Designing a minibinder against a bacterial anti-sigma factor antagonist

The target is a bacterial anti-sigma factor antagonist, or possibly one domain of it.

Target sequence: MEIASEKEKDWVVVSVTGRIDAVTAPEFEKALAEQVARGEKNFLLNFIGLDYISSAGLRSILATAQKLKPGGGKMIFSGLRGTVRDIFQISGFATMFKIFDTREDALK

Starting binder sequence: MTNRELLKDLIEINFIILPSKKDEIEQYKKAFLKSVGGSSDEDDDGSITREEVYKAIRAIVKKYKKEYKEVLQ

Predicted complex (target, then binder):
């Protein structure tokens, strides 16, 4: 799993490549927590390179989104593909979060 | 990943999203596994399809659609 974070406009863009599973979810959660600790409030999770996400990964997403809510922060997604897209659609995450086809669409 | 592992993972996600419905969702999981494998025990090696997994999870999400929308209100 590879994670890259970069700032674009008022958003921190967190791009993940590979898999977020029980082995890698702690590293993913730590990366999100570091951005929250720096004061970032608007997160775009760019999952174009992501092939799978487990319950542990989704737990980290929900926990981070809940931390952002009191400060008016937002979490949105781009690039959901294959099994990851299916997981978001059937798990109910698609009803809780805005999801965009591309990073560019998300940042308009 | 096996389809039974996927089911367990997706059910666990619903426990995380709606902790107040955990017992109800657990009862649904047990009934579903019994209906498809002849046993609701998670140690059962019975065959389950990906479509059966998705159908089970969609039913949970549909039943609690209002609660799902309110999680991050």
């Amino acid at each position: 799993m590879e994670i890259a974070s970069e700032k674009e406009k008022d958003w921190v863009v967190v791009s993940v490549t590979g898999r977020i599973d029980a082995v890698t979810a702690p590293e993913f959660e730590k990366a999100l927590a570091e951005q929250v600790a720096r004061g970032e409030k608007n997160f775009l999770l760019n999952f174009i390179g992501l092939d799978y996400i487990s319950s542990a990964g989704l737990r980290s997403i929900l926990a981070t989104a809940q931390k952002l809510k009191p400060g008016g922060g937002k979490m949105i997604f781009s690039g959901l593909r294959g099994t990851v897209r299916d997981i978001f659609q059937i798990s109910g995450f698609a009803t809780m979060f805005k999801i965009f086809d591309t990073r560019e669409d998300a940042l308009k | 990943m096996t389809n039974r592992e996927l089911l367990k993972d997706l059910i666990e996600i619903n426990f995380i999203i709606l902790p107040s419905k955990k017992d109800e969702i657990e009862q649904y999981k047990k009934a579903f596994l019994k209906s498809v494998g002849g046993s609701s025990d998670e140690d059962d090696d019975g065959s389950i399809t990906r479509e059966e997994v998705y159908k089970a999870i969609r039913a949970i999400v549909k039943k609690y659609k209002k609660e799902y929308k309110e999680v991050l209100q």

Every structure and every change in binding described here comes from computation, not from measurement.

Trial 1. The I17S/L72R variant of the binder is predicted to bind less tightly than the starting design. Both mutations replace a greasy side chain with a polar one, in helix 1 and at the C-terminal tail respectively. Neither design settles reliably on the target, so contacts cannot explain the loss. The starting design serves as the current lead.

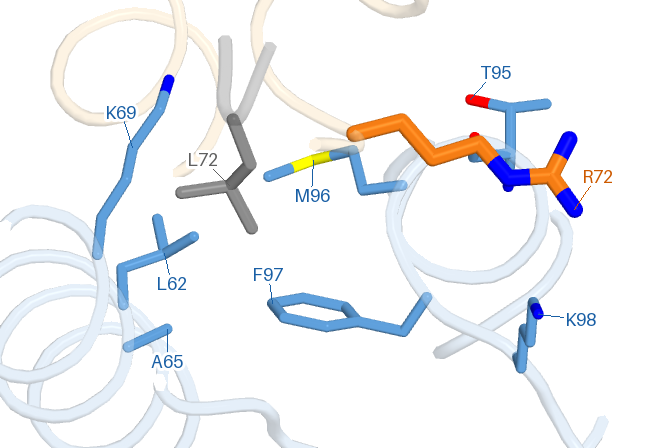
Binder mutation L72R near target L62, A65, M96 and F97, with the old side chain in gray, the new one in orange and target residues in blue. In every panel, a dashed line is a polar contact in that particular model; the text counts only contacts that most of the models share.

Trial 2. For binding to the target, L10I/E12D is predicted to be neutral. These are conservative changes in the binder's helix 1: one moves a branch point closer to the backbone, and the other shortens an acid. The binder's placement stays uncertain, and the pair is not kept.

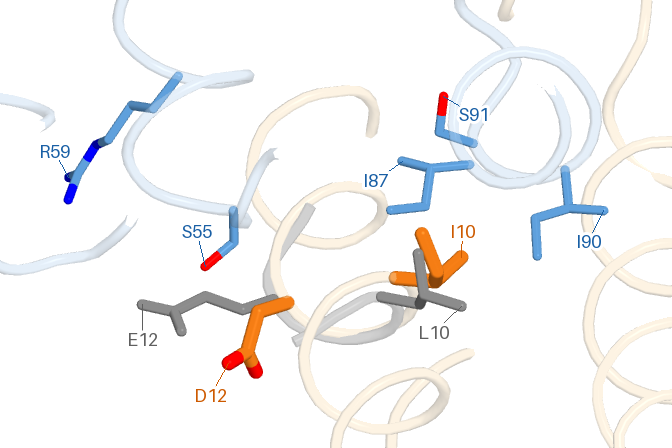
Binder mutations L10I/E12D with target S55, R59, I87, I90 and S91.

Trial 3. Predicted affinity after Y68H/V71I is reduced. Near the end of the binder's helix 3, tyrosine gives way to a smaller polar ring and valine gains a carbon. Without a dependable model of the complex, the cause is unknown. The current lead stands.

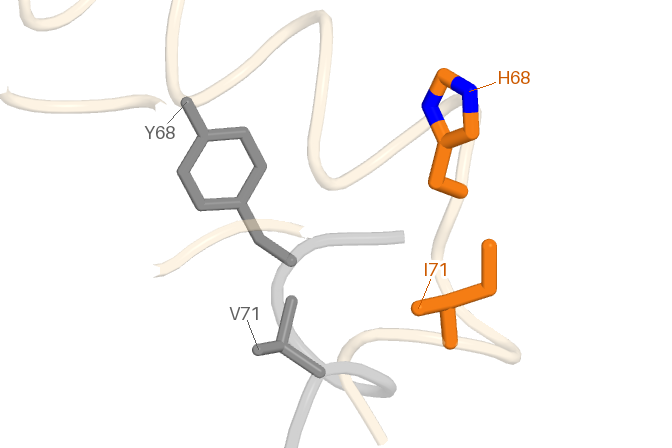
Binder mutations Y68H/V71I, with the old binder laid onto the new pose and no target residue close enough to draw.

Trial 4. The I17P/Y68F variant is expected to bind more weakly than the current lead and is dropped. Binder position 68 loses only a hydroxyl, whereas proline at 17 removes a backbone NH and could distort helix 1. That is an inference from chemistry alone, since the binding mode remains unresolved.

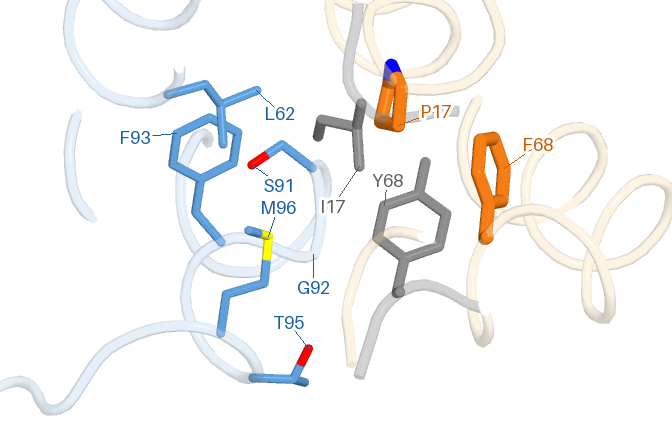
Binder mutations I17P/Y68F with target L62, G92, F93, T95 and M96.

Trial 5. The computed effect of Y68L/L72Y on binding is neutral. The swap moves an aromatic ring from the binder's helix 3 to its tail. There are still no trustworthy contacts to compare, and the current lead is unchanged.

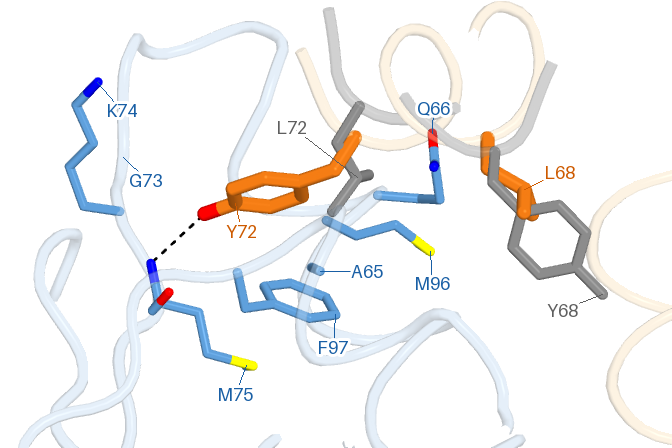
Binder mutations Y68L/L72Y with target A65, Q66, K74, M96 and F97.

Trial 6. After I57R/Y68W, modelled affinity falls. The binder's helix 3 takes on a positive charge in place of a hydrophobe, along with a bulkier ring near its end. No clear docking emerges to show which change matters, and both are discarded.

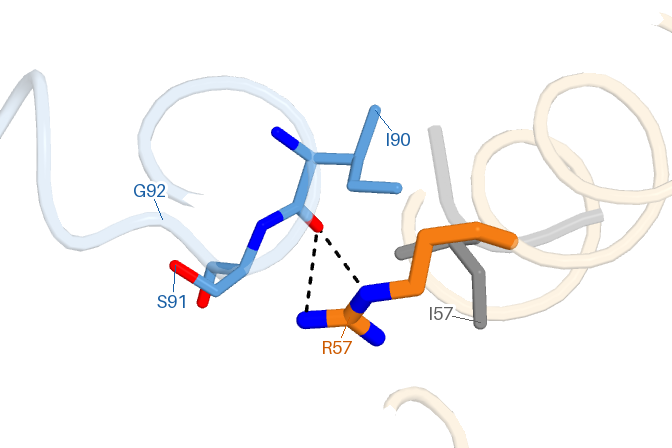
Binder mutation I57R with target I90, S91 and G92.

Trial 7. The L10S/Y68T variant is predicted to hold the target less tightly than the current lead. Small hydroxyl-bearing residues replace large ones in binder helices 1 and 3. Less surface available for burial may be the cost, though the pose is too uncertain to tell. Neither mutation is kept.

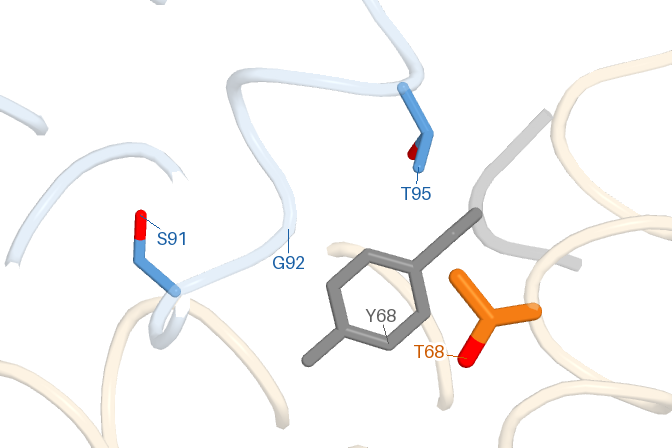
Binder mutation Y68T with target S91, G92 and T95.

Trial 8. For target binding, R58E/K69N comes out neutral in the prediction. It reverses one positive charge on the binder's helix 3 and removes another, yet the binder still has no well-defined position on the target. The current lead stays.

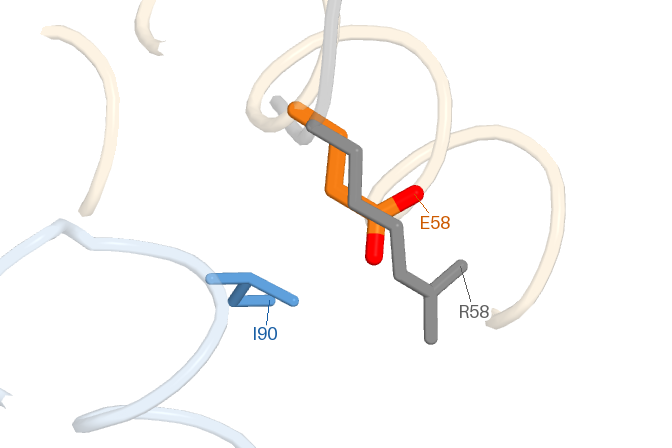
Binder mutation R58E beside target I90.

Trial 9. Predicted affinity after I57M/I60L is greatly improved, and the complex now has a credible structure. In binder helix 3, M57 lies against target I90, while L60 makes no consistent contact with the target. A flexible, nonpolar methionine suits an isoleucine partner. Both mutations also replace a beta-branched residue with a better helix former, so L60 might help through the binder's fold. The credit cannot be divided, and this variant becomes the current lead.

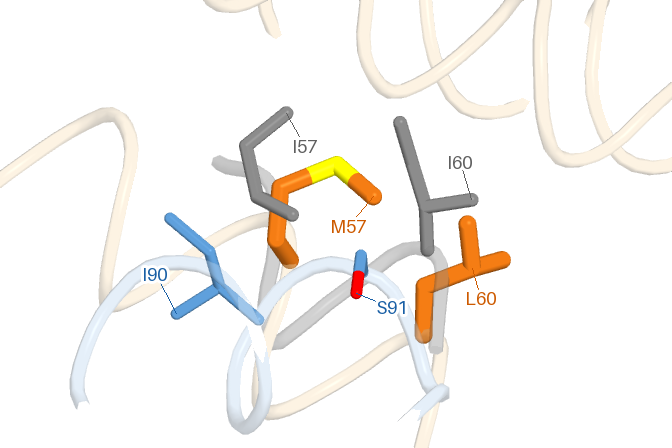
Binder mutations I57M/I60L with target I90 and S91.

Trial 10. The I17V/Y54K variant is predicted to bind far less tightly than the current lead. Binder I17 nestles against target L62, F93 and M96, but the shorter valine reaches only M96. In helix 3, binder K54 keeps the tyrosine's contacts with target D86 and I90 and adds a salt bridge to D86. Elsewhere, binder L10 loses touch with target S91. The new ion pair apparently cannot offset the lost packing, and the variant is rejected.

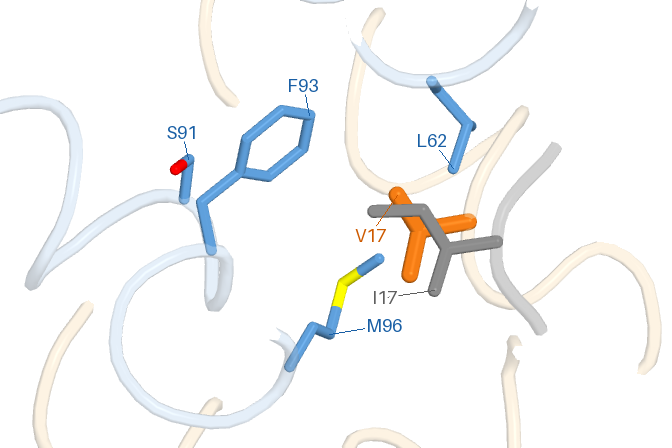
Binder mutation I17V with target L62, S91, F93 and M96.

Trial 11. For binding, I13V/R58E is predicted to be detrimental. In helix 1, binder I13 rests on target L58 and R59, whereas valine meets S55 and L58 and gives up R59. Binder position 58 only grazes target I90 with either charge, and binder L72 gains contact with target M96. The shorter side chain at 13 is the likelier cause, although it is not tested alone. The current lead holds.

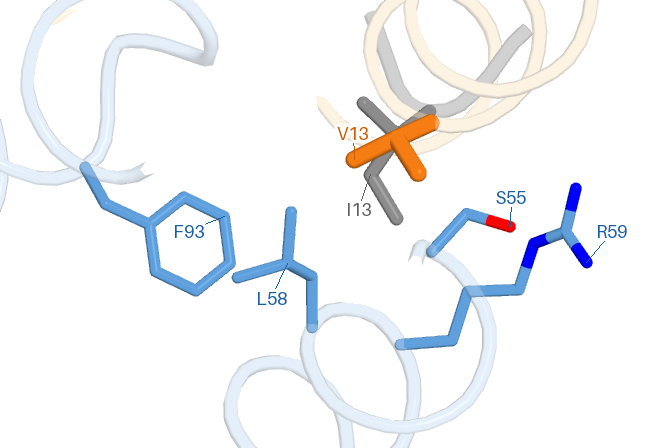
Binder mutation I13V with target S55, L58, R59 and F93.

Trial 12. Computed affinity after M1L/K65M drops sharply, and the binder no longer docks convincingly. In the current lead, the binder's N-terminal M1 just brushes target Y52, and its K65, in helix 3, just brushes target T95. Such marginal contacts do not explain so large a loss. The pair is set aside.

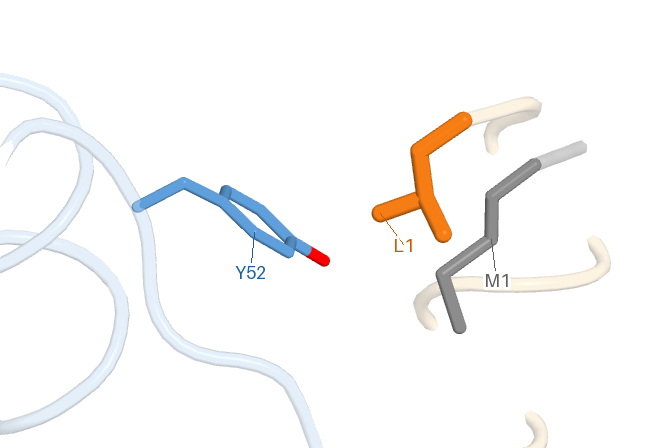
Binder mutation M1L beside target Y52.

Trial 13. The M1I/L72N variant is expected to bind much more weakly than the current lead, which therefore stays. Binder position 1 loses its faint contact with target Y52. Binder L72 sits against target A65 and F97, while asparagine leaves both to touch M96 and hydrogen-bond to its backbone. Binder R58 also leans more fully on target I90. These gains may be poor compensation for leaving a nonpolar patch uncovered, but both variants that change M1 fare badly, so that position may contribute too.

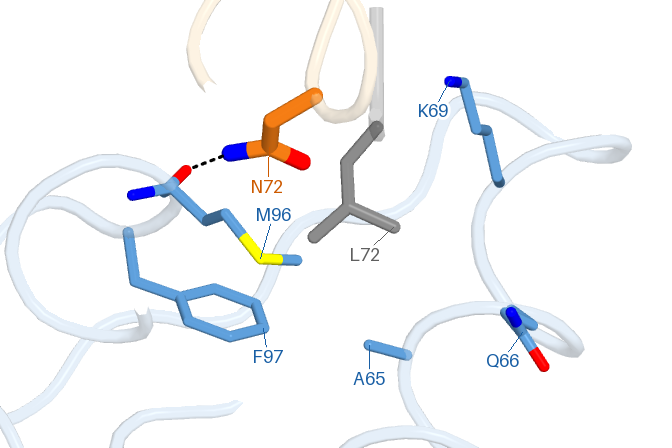
Binder mutation L72N with target A65, Q66, K69, M96 and F97.

Trial 14. The predicted effect of I17M/R58Y is strongly detrimental, and the pose becomes unreliable. Binder I17 had fitted among target L62, F93 and M96, while binder R58 was peripheral. Methionine is also hydrophobic, so the site may need isoleucine's particular shape, although the new ring at 58 could share the blame. Neither change is carried forward.

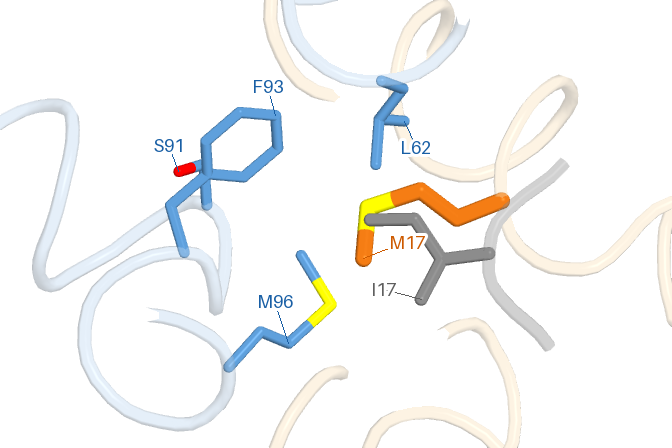
Binder mutation I17M with target L62, S91, F93 and M96.

Trial 15. After M57L/R58M, predicted affinity is greatly reduced and no definite binding mode survives. These neighbours in binder helix 3 both faced target I90, M57 closely and R58 only lightly. Leucine is a good helix former but is branched and shorter, so methionine's reach and flexibility may matter. The current lead is retained.

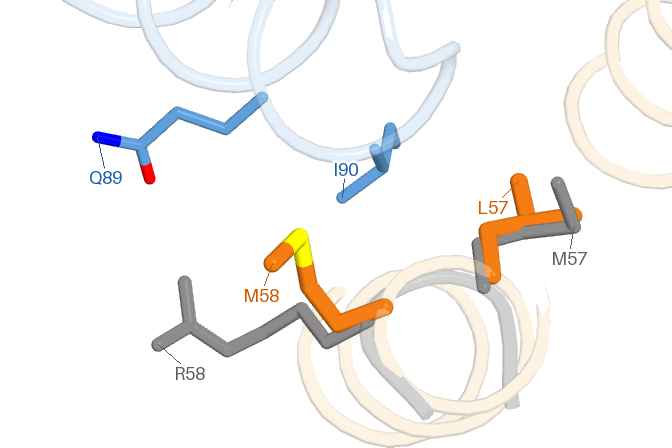
Binder mutations M57L/R58M with target Q89 and I90.

Trial 16. The I13Q/V71I variant is modelled to bind far less tightly than the current lead, with its placement again in doubt. Glutamine puts a polar amide where binder I13 met target L58 and R59, plausibly a poor match for the leucine. The second mutation enlarges binder V71, which had touched target M96 and made a backbone hydrogen bond to target K69. Either could be responsible, and both are dropped.

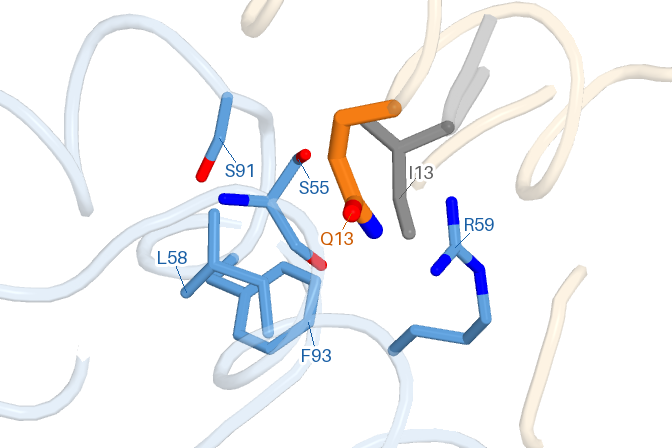
Binder mutation I13Q with target S55, L58, R59 and F93.

Trial 17. For binding to the target, Y68L/L72F is predicted to be beneficial. Binder L68 keeps the tyrosine's contacts with target T95 and M96 but releases G92. Binder F72 keeps target A65 and F97 and spreads onto L62, Q66, K69 and M96, while binder R58 draws closer to target I90. The broad ring probably helps by covering nonpolar residues and the carbon stems of polar ones. The similar pair in trial 5 was neutral, but it had tyrosine at 72 and a parent with no settled pose. This variant becomes the current lead.

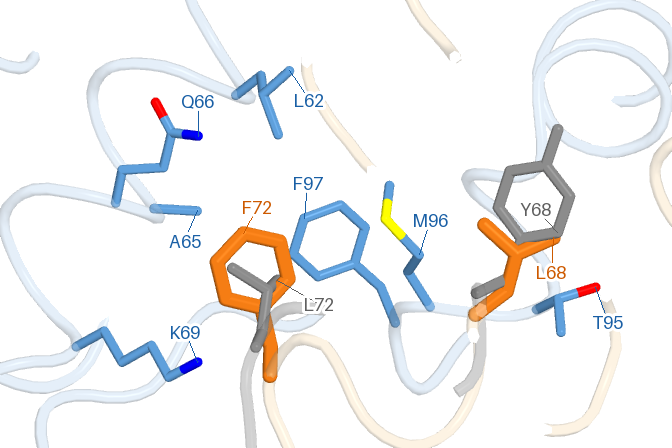
Binder mutations Y68L/L72F with target L62, A65, Q66, K69, T95, M96 and F97.

Trial 18. Predicted affinity after I16L/Y54T is improved. In helix 1, binder L16 rests on target L62 just as isoleucine did. Binder Y54 had lain against target D86 and I90, whereas threonine only skims I90. Meanwhile, binder L10 gains target I87 and binder I13 gains target F93. Helix 1 seems to seat better, perhaps through the leucine's shape or the removal of the bulky tyrosine. Both mutations join the current lead.

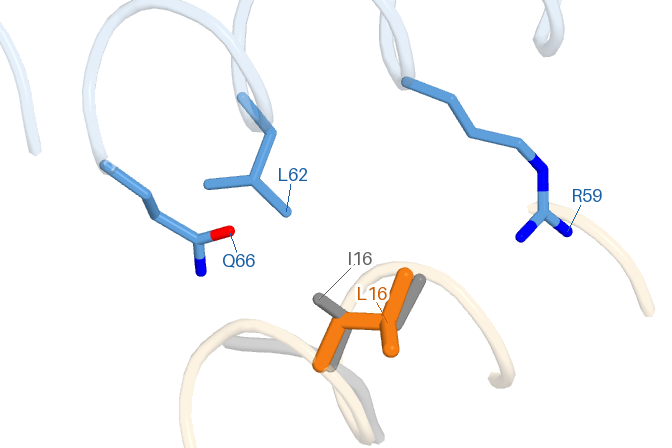
Binder mutation I16L with target R59, L62 and Q66.

Trial 19. The E5Q/R58M variant is predicted to bind about as tightly as the current lead. Binder position 5, in helix 1, has no lasting target contact as either acid or amide. Binder M58 lies against target Q89 and I90, which arginine only grazed, but the closer contact brings no evident gain. Its tolerance here points toward M57L as the problem in trial 15, although the parent differs. The pair is not adopted.

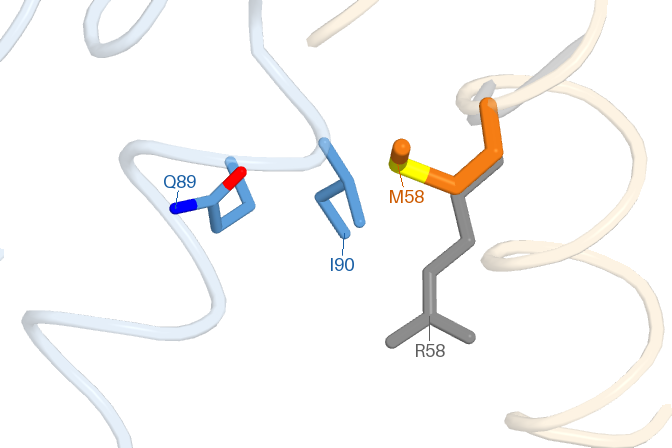
Binder mutation R58M with target Q89 and I90.

The best design overall comes from trial 18 and carries I16L/Y54T/I57M/I60L/Y68L/L72F. It is predicted to bind far better than the start, and its interface is modelled with confidence.

Final binder sequence: MTNRELLKDLIEINFLILPSKKDEIEQYKKAFLKSVGGSSDEDDDGSITREEVTKAMRALVKKYKKELKEVFQ

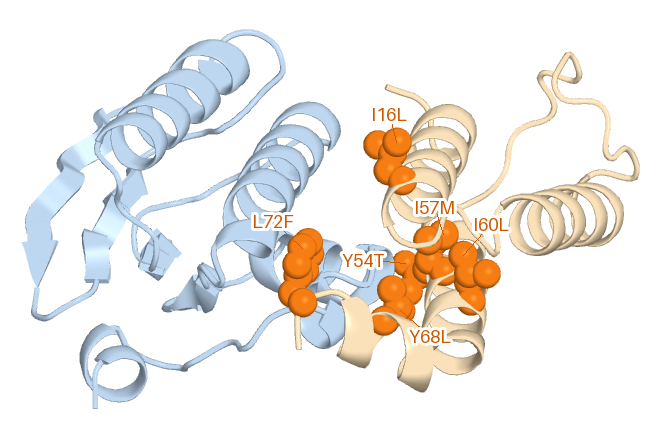
The whole final complex, with the target in pale blue, the binder in pale orange and the side chains that differ from the start as orange spheres.

The predictions favor a binder that covers the target's largely helical, nonpolar surface around L58, L62, I90, F93 and M96. On binder helix 1, they favor isoleucine at 13, against target S55, L58, R59 and F93, and at 17, against target L62, F93 and M96. Binder L10 covers target I87, I90 and S91, and binder L16 adds to the cover of target L62. Polar partners flank this packing, although none is tested alone: binder D9 hydrogen-bonds to target S55, binder E12 forms a salt bridge with target R59, and binder N14 hydrogen-bonds to the backbone of target S91.

On helix 3, the predictions favor methionine at 57 against target I90, accompanied by leucine at 60 and threonine at 54. Binder V61 meets target G92, binder L68 meets target T95 and M96, and binder V71 touches target M96 and makes a backbone hydrogen bond to target K69. At the tail, they favor phenylalanine at 72, spanning the target from L62 and A65 to M96 and F97.

The predictions disfavor every replacement tried for binder I13 or I17, leucine or arginine at 57, and arginine or asparagine at 72. Changes to binder M1 also fare poorly, for no clear reason. Because the mutations come in pairs, each preference is an inference, but the designs that give up hydrophobic packing for a new salt bridge or hydrogen bond are predicted to bind less well.